Side-chain changes in a nanobody against a regulator of ribonuclease activity B domain protein

The nanobody covers a surface formed by strands, the loops beside them and one face of a helix, where aromatic and aliphatic side chains mingle with acidic ones. This surface belongs to a regulator of ribonuclease activity B domain-containing protein from Actinomycetes.

Target: MGLFKRRPPAPVTGHAGDDATLAQLVRLRVDLTRPRLWEHFLYCADAAGQRFLEARARHAGWDVAAVASGHGIVASRADLPVDASTVPEARTFFESLAAHVDGGEYDGWGAEGD

Starting nanobody: QVQLVESGGGSVQAGGSLRLSCAASGYTRSIKIVGWFRQAPGKEREGVAALLVRVGRTYYADSVKGRFTVSLDNAKNTVYLQMNSLKPEDTALYYCAAAIPHLRPVFSPDYYDYWGQGTQVTVSA

Predicted starting complex, target first:
């Protein structure tokens, strides 16, 4: 440990929910500079919407699992840091996907801690 | 904020069943995960079961797998823990907890922002 190693300030994206989640990770001393597993949650009204979400998320490089009940997906990857650059990019992408399907909703994300 | 209230605890003989309830109120739409934890006297708080609320994914500690089931009633904003085939070692104070972000591993108590006050479960031989 360095003599005056301090916890870095939480990244700021301008999105209140994302900023709160990033702040919690920093408070828990998660190292945001390292790639980690993170998961994004999308919902929709029917199976056709779910198939659309699956295909588009996979094409963009996400691993995809179906939600356990209802319709929707969990999209995950582990090769990116989770920070003020990657989080807004993912939000923009997933909000756009959700807008293309009936009942589409992007419901935020979670990440692996340390 | 979010408030959590557990109920349904009590005393039961080994082999019996109980259903715990965790009623949530406040800004509950942002909650991603609800976890059940328990703490026996002299032991650390341990995770028992968790539900990723809208996804529907469930998690169970090995010691309760096959005996306990976590579920959600959306209309009541209530998460249940159905506990079957209870054993004396299940005796503990049971807490529900909730988090806005889903962080892994899911049984780390530090990841949960909201906690109930607990409900006692006592299982006699």
């Amino acid at each position: 440990m360095g003599l005056f190693k301090r916890r870095p300030p939480a990244p700021v994206t301008g999105h209140a929910g994302d900023d709160a989640t990033l702040a919690q990770l920093v408070r828990l001393r998660v190292d945001l500079t390292r790639p980690r597993l993170w998961e994004h949650f999308l919902y929709c009204a029917d199976a056709a919407g779910q198939r659309f979400l699956e295909a588009r998320a996979r094409h963009a490089g996400w691993d995809v699992a179906a939600v356990a009940s209802g319709h929707g997906i969990v999209a995950s990857r582990a090769d990116l840091p989770v920070d003020a650059s990657t989080v807004p990019e993912a939000r923009t992408f997933f909000e756009s996907l959700a807008a293309h399907v009936d009942g589409g909703e992007y419901d935020g994300w979670g990440a692996e801690g340390d | 904020q979010v408030q959590l209230v557990e109920s349904g605890g009590g005393s039961v003989q080994a082999g019996g069943s109980l259903r715990l309830s965790c009623a949530a109120s406040g800004y509950t739409r942002s909650i991603k995960i609800v976890g059940w934890f328990r703490q026996a006297p002299g032991k650390e708080r341990e995770g028992v079961a968790a539900l990723l609320v809208r996804v529907g994914r469930t998690y169970y500690a090995d010691s309760v797998k096959g005996r306990f089931t976590v579920s959600l009633d959306n209309a009541k904003n209530t998460v249940y823990l159905q506990m079957n085939s209870l054993k004396p070692e299940d005796t503990a104070l049971y807490y529900c907890a909730a988090a806005i972000p889903h962080l892994r591993p899911v049984f780390s108590p530090d990841y949960y922002d909201y906690w109930g006050q607990g409900t006692q479960v006592t299982v006699s031989a």

All structures and binding effects here are computed predictions, not measurements. Numbering runs sequentially along each chain, with no antibody scheme. Each variant is compared with the parent, the best design up to that point.

1. In the binder's CDR2, Arg54 rests on target Tyr43 and forms salt bridges with Glu105 and Asp107, while Ile100 in CDR3 makes no lasting contact. How does R54H + I100F fare? It scores below the parent, and no reliable pose emerges. Histidine is shorter and mostly uncharged, so lost salt bridges are a plausible cause, though either change could be responsible.

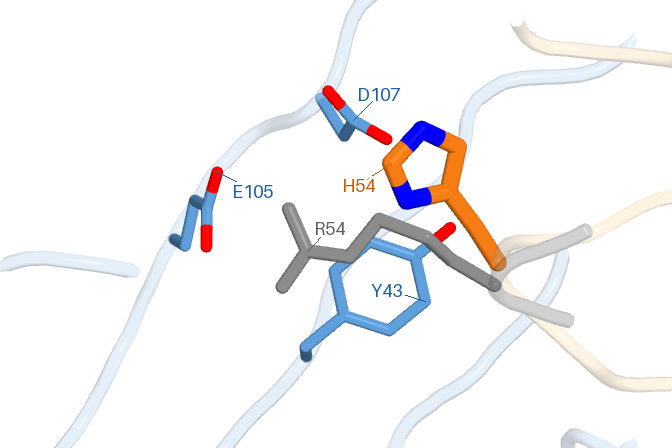
R54H on the parent's pose near target Tyr43, Glu105 and Asp107, with the old side chain gray, the new one orange and target residues blue. The close-ups each come from a single predicted structure, whose polar contacts are dashed; the text follows the consensus of the predictions, so the two can differ.

2. Binder Leu103 in CDR3 lies against Leu25 of the target helix. What does L103I do? The variant scores about level with the parent, which stays. Isoleucine also meets Leu25, suggesting that the branching of this hydrophobic side chain matters little.

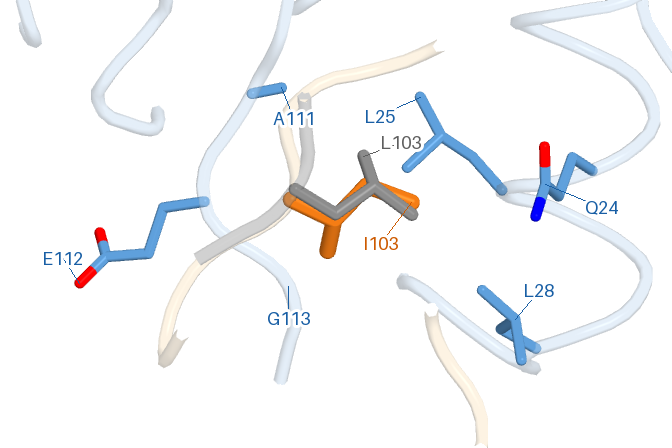
L103I near target Gln24, Leu25 and Leu28.

3. Can R54K stand in for the binder arginine that touches target Tyr43, Glu105 and Asp107? This variant scores below the parent and yields no dependable pose. Positive charge alone seems insufficient: lysine lacks arginine's reach and its flat guanidinium group, which can lie against a ring while donating several hydrogen bonds.

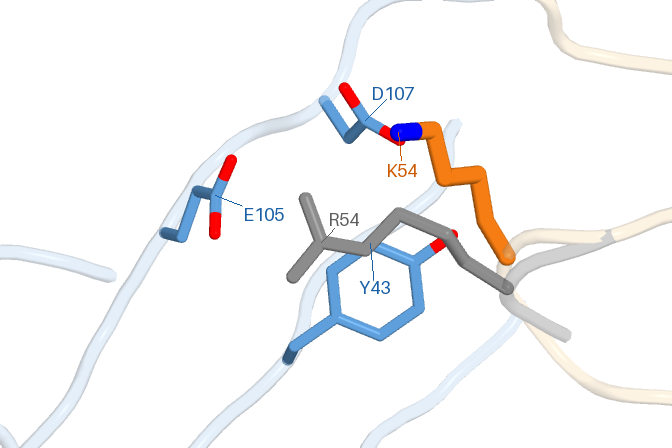
R54K laid onto the parent's pose, with target Tyr43, Glu105 and Asp107.

4. Binder Leu52 in CDR2 contacts target Phe41, and Pro101 in CDR3 contacts Thr21. What follows from L52S + P101R? The pair scores far above the parent and is carried forward. Ser52 has no steady contact, while Arg101 lies along target Ala20 and Thr21. Binder His102 trades its hydrogen bonds with Glu39 and Ala111 for bonds to Asp107's side chain and backbone, and Arg54 loses its bridge to Asp107. Wider helix coverage and a resettled CDR3 may explain the gain, but neither change can be credited alone.

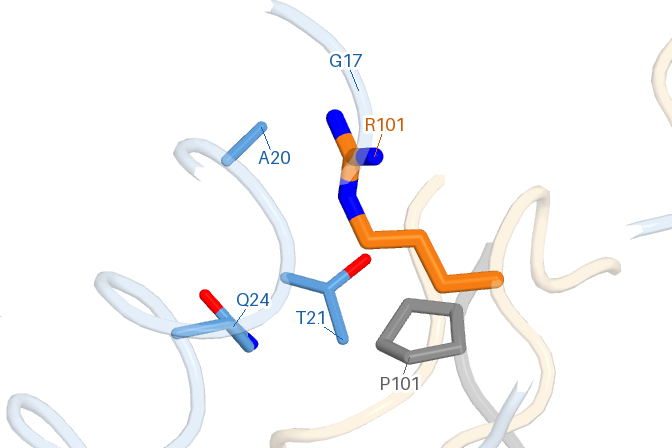
P101R beside target Ala20, Thr21 and Gln24.

5. Binder Gly56 in CDR2 only grazes the target loop at Ala68 and Ser69. How does G56L compare? It scores below the parent. Leu56 meets Ser69 and binder Tyr111 gains contacts with target Gln24, but binder Val55 loses its backbone hydrogen bond to Ser69. Glycine's flexibility may help the two loops pair.

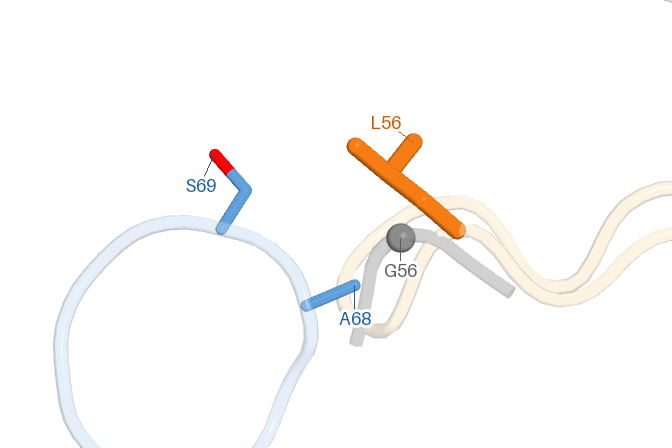
G56L next to target Ala68 and Ser69.

6. Binder Arg54 now touches target Tyr43 and bridges to Glu105. What happens with R54E? The score falls far below the parent's, with no trustworthy pose. A carboxylate probably both forfeits the salt bridge and repels the acidic patch.

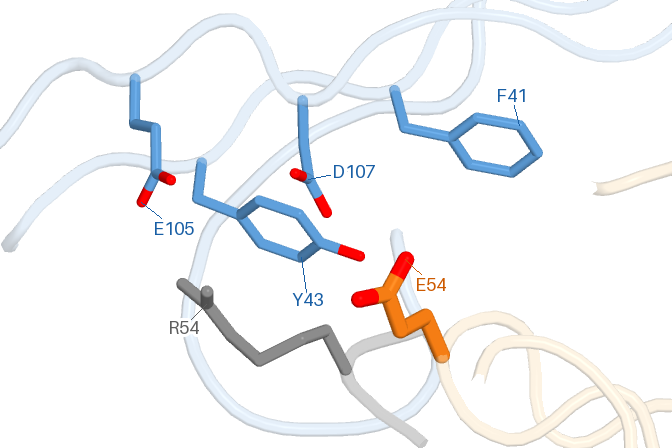
R54E with target Phe41, Tyr43, Glu105 and Asp107.

7. Binder Val55 sits against target Phe41 and Val67, its backbone hydrogen-bonded to those of Ala68 and Ser69. Where does V55A land? It scores above the parent and replaces it. Alanine keeps all these contacts, so they do not explain the gain; perhaps a smaller side chain fits more easily.

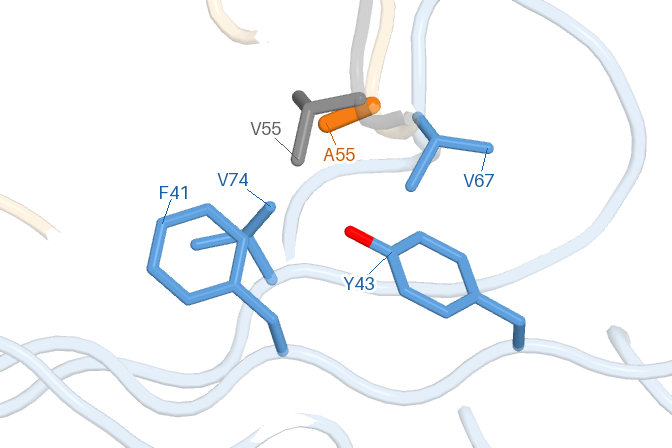
V55A among target Phe41, Tyr43, Val67 and Val74.

8. Binder Arg104 in CDR3 lies against target Glu39 and Glu112, forming a salt bridge with Glu39 and a backbone hydrogen bond with Gly113. What is the effect of R104E? The variant scores below the parent. The backbone bond survives, but Glu104 brings negative charge close to Glu39, and repulsion is the likely cost.

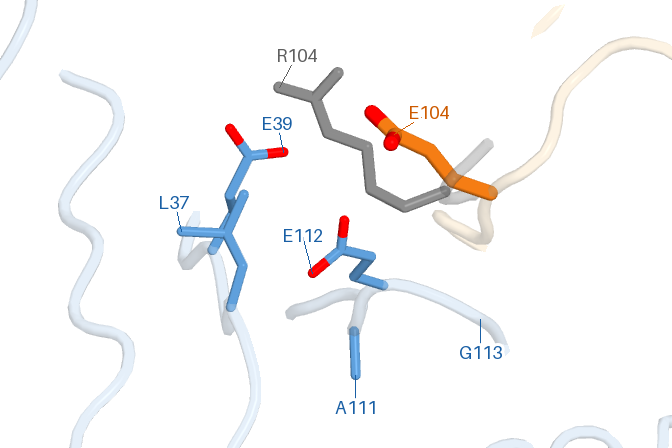
R104E near target Glu39, Glu112 and Gly113.

9. Binder Arg54 and Arg104 pair with target Glu105 and Glu39, respectively. How does R54S + R104F do? Together they score far below the parent. Ser54 touches target Phe41 and hydrogen-bonds to Tyr43 and Asp107, while Phe104 meets Glu39, Gly110 and Glu112. CDR3 gains further contacts, but both salt bridges vanish, and binder Ala55 loses Phe41, Val67 and its bond to Ser69. Earlier variants make the loss of Arg54 a suspect, though the effects are not separated.

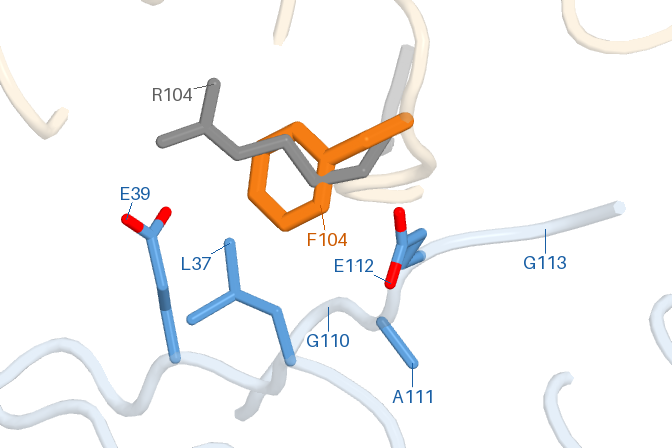
R104F with target Glu39, Gly110, Ala111 and Glu112.

10. What about R104L, a single change to the binder arginine lying against target Glu39 and Glu112? It scores roughly even with the parent, which is retained. Leucine contacts target Leu37, Glu39, Ala111 and Glu112 and keeps the backbone bond to Gly113. Added packing apparently offsets the missing salt bridge.

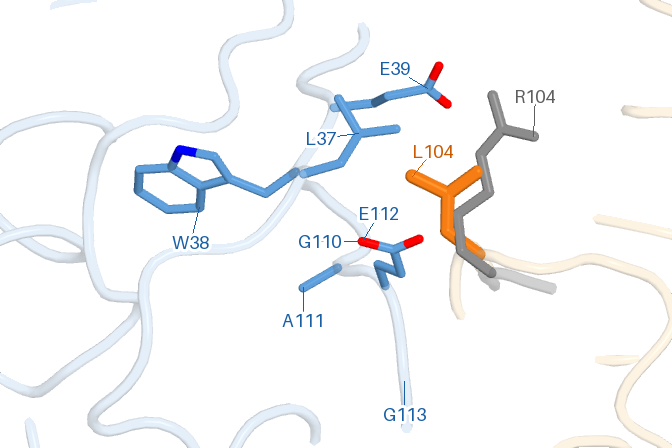
R104L among target Leu37, Glu39, Ala111 and Glu112.

11. Binder Asp110 in CDR3 just brushes Leu28 of the target helix. What comes of D110W? It scores below the parent. Tryptophan only skims target Arg27, so its large ring seems to find nowhere to bury itself, though such sparse contacts leave the cause uncertain.

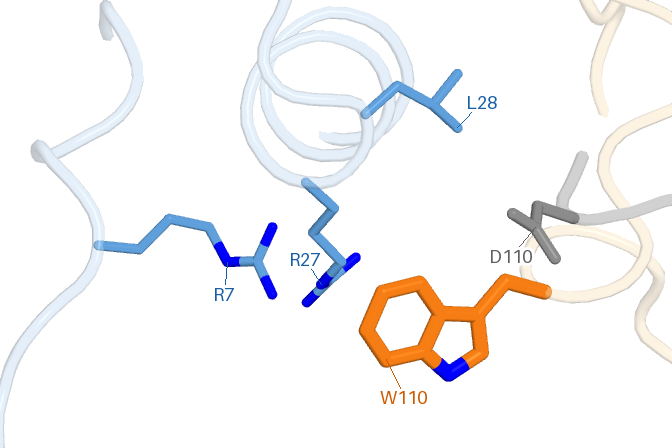
D110W near target Arg27 and Leu28.

12. How does D110N fare at that same light contact between binder Asp110 and target Leu28? The score is essentially unchanged, and the parent stands. Similar in size but neutral, asparagine rests on Leu28, suggesting that the charge here is dispensable.

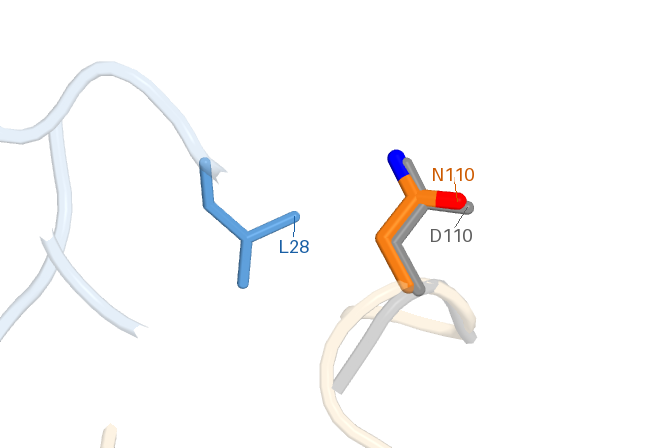
D110N beside target Leu28.

13. Binder Ala55 touches target Phe41 and Val67, and Tyr111 in CDR3 leans on Leu28. What does A55E + Y111F bring? The pair scores below the parent. Both new residues keep the old contacts, including the backbone bonds at position 55. Placing a carboxylate against hydrophobic side chains may be costly, but the missing tyrosine hydroxyl could also matter.

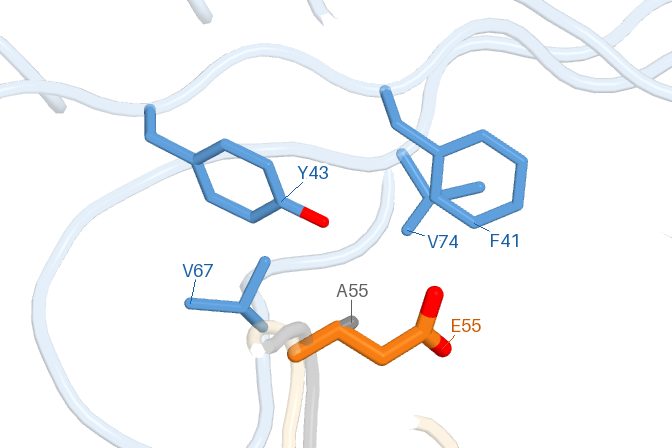
A55E among target Phe41, Tyr43, Val67 and Val74.

14. Binder Lys32 in CDR1 forms a salt bridge with target Asp107, as Arg104 does with Glu39. How does K32E + R104G turn out? It scores far below the parent, and the pose shifts. Glu32 sits near the like-charged Asp107, and Gly104 makes only a backbone bond to target Trp109. New hydrogen bonds form elsewhere, but binder Ala55 leaves Val67 and Ser69, and Arg101 leaves Ala20. Repulsion and lost packing may both contribute.

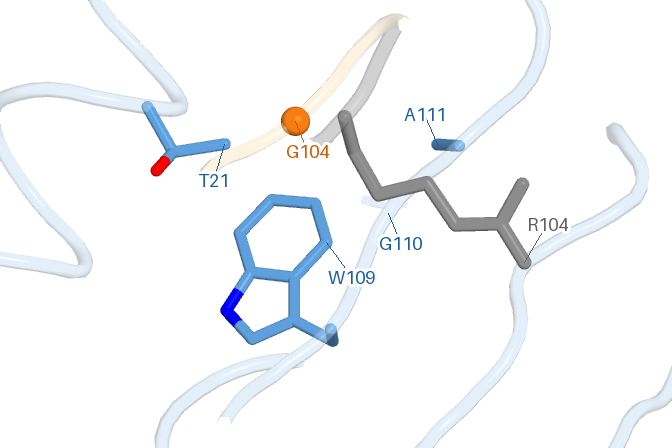
R104G, with the old binder laid onto the new pose, near target Trp109, Gly110 and Ala111.

15. In the current parent, binder Leu103 has no consistent target contact. What does L103N do? It scores far above the parent and takes its place. Asparagine hydrogen-bonds to target Gln24 and to the backbones of Thr21 and Ala111, while resting on Leu25. Binder Arg101 and Tyr111 also reach Gln24, and Arg104 gains a backbone bond to Ala111. The amide probably ties helix and strand together through polar groups that neither leucine nor isoleucine can satisfy.

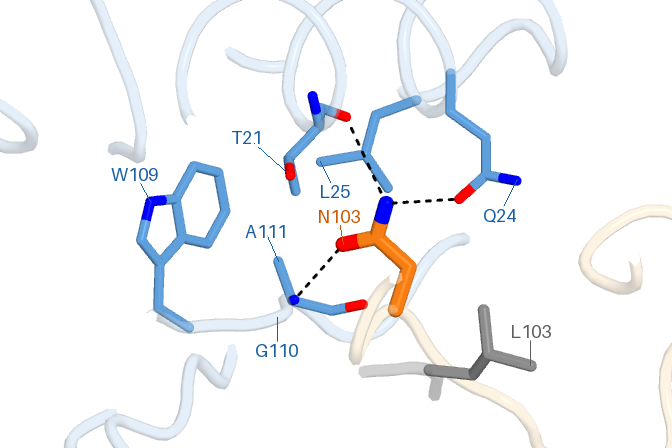
L103N among target Thr21, Gln24, Leu25 and Ala111.

16. Binder Arg101 runs along target Ala20, Thr21 and Gln24. What results from R101G? The variant scores below the parent and is set aside. Glycine scarcely reaches Thr21 and Trp109. Although binder Lys32 gains packing against Asp107, His102 loses a hydrogen bond to it and Arg104 leaves Glu112. The long side chain likely both covers the helix and steadies CDR3.

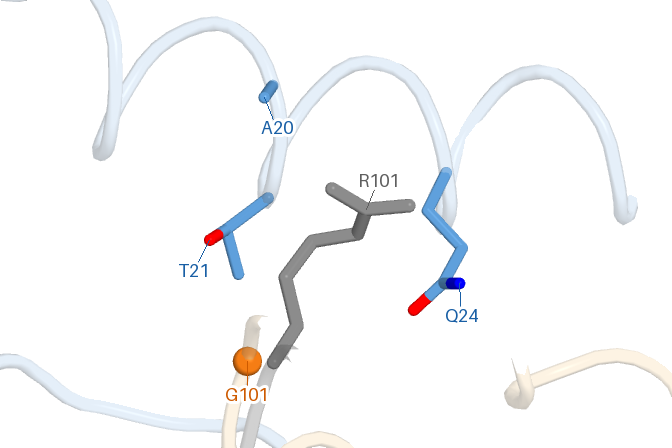
R101G beside target Ala20, Thr21 and Gln24.

The best design is variant 15, carrying L52S + V55A + P101R + L103N. It scores far above the starting nanobody, and its interface is predicted with confidence.

Final nanobody: QVQLVESGGGSVQAGGSLRLSCAASGYTRSIKIVGWFRQAPGKEREGVAALSVRAGRTYYADSVKGRFTVSLDNAKNTVYLQMNSLKPEDTALYYCAAAIRHNRPVFSPDYYDYWGQGTQVTVSA

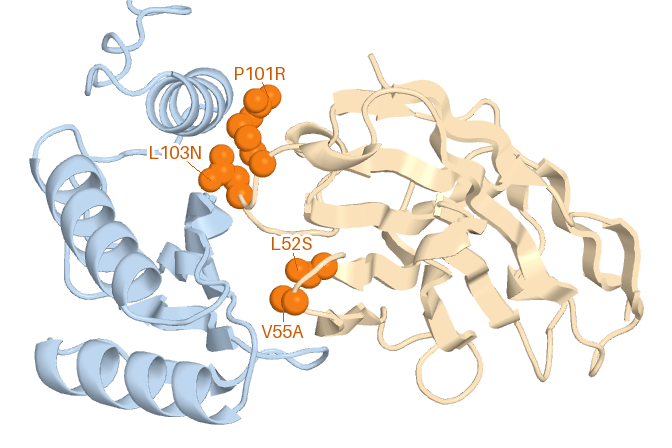
The final complex, with the target pale blue, the binder pale orange and side chains that differ from the start as orange spheres.

The predictions favor positive side chains facing this target's acidic strands, especially binder Arg54 against Tyr43 and Glu105, where even lysine falls short. Binder Lys32 and Arg57 pair with Asp107 and Glu39, and His102 touches Phe41, Trp109 and Asp107, though none is tested alone. In CDR2, the predictions prefer a small alanine at 55 and glycine at 56, with backbone pairing to the target's Ala68–Ser69 loop.

Along the helix, they favor a long arginine at binder position 101 and a hydrogen-bonding asparagine at 103, with Tyr111 resting on target Gln24 and Leu28. Position 104 accepts arginine or leucine, and 110 accepts aspartate or asparagine. They disfavor acidic side chains at 54 and 104, possibly also at 32 and 55, along with added bulk at 56 or 110 and glycine at 101.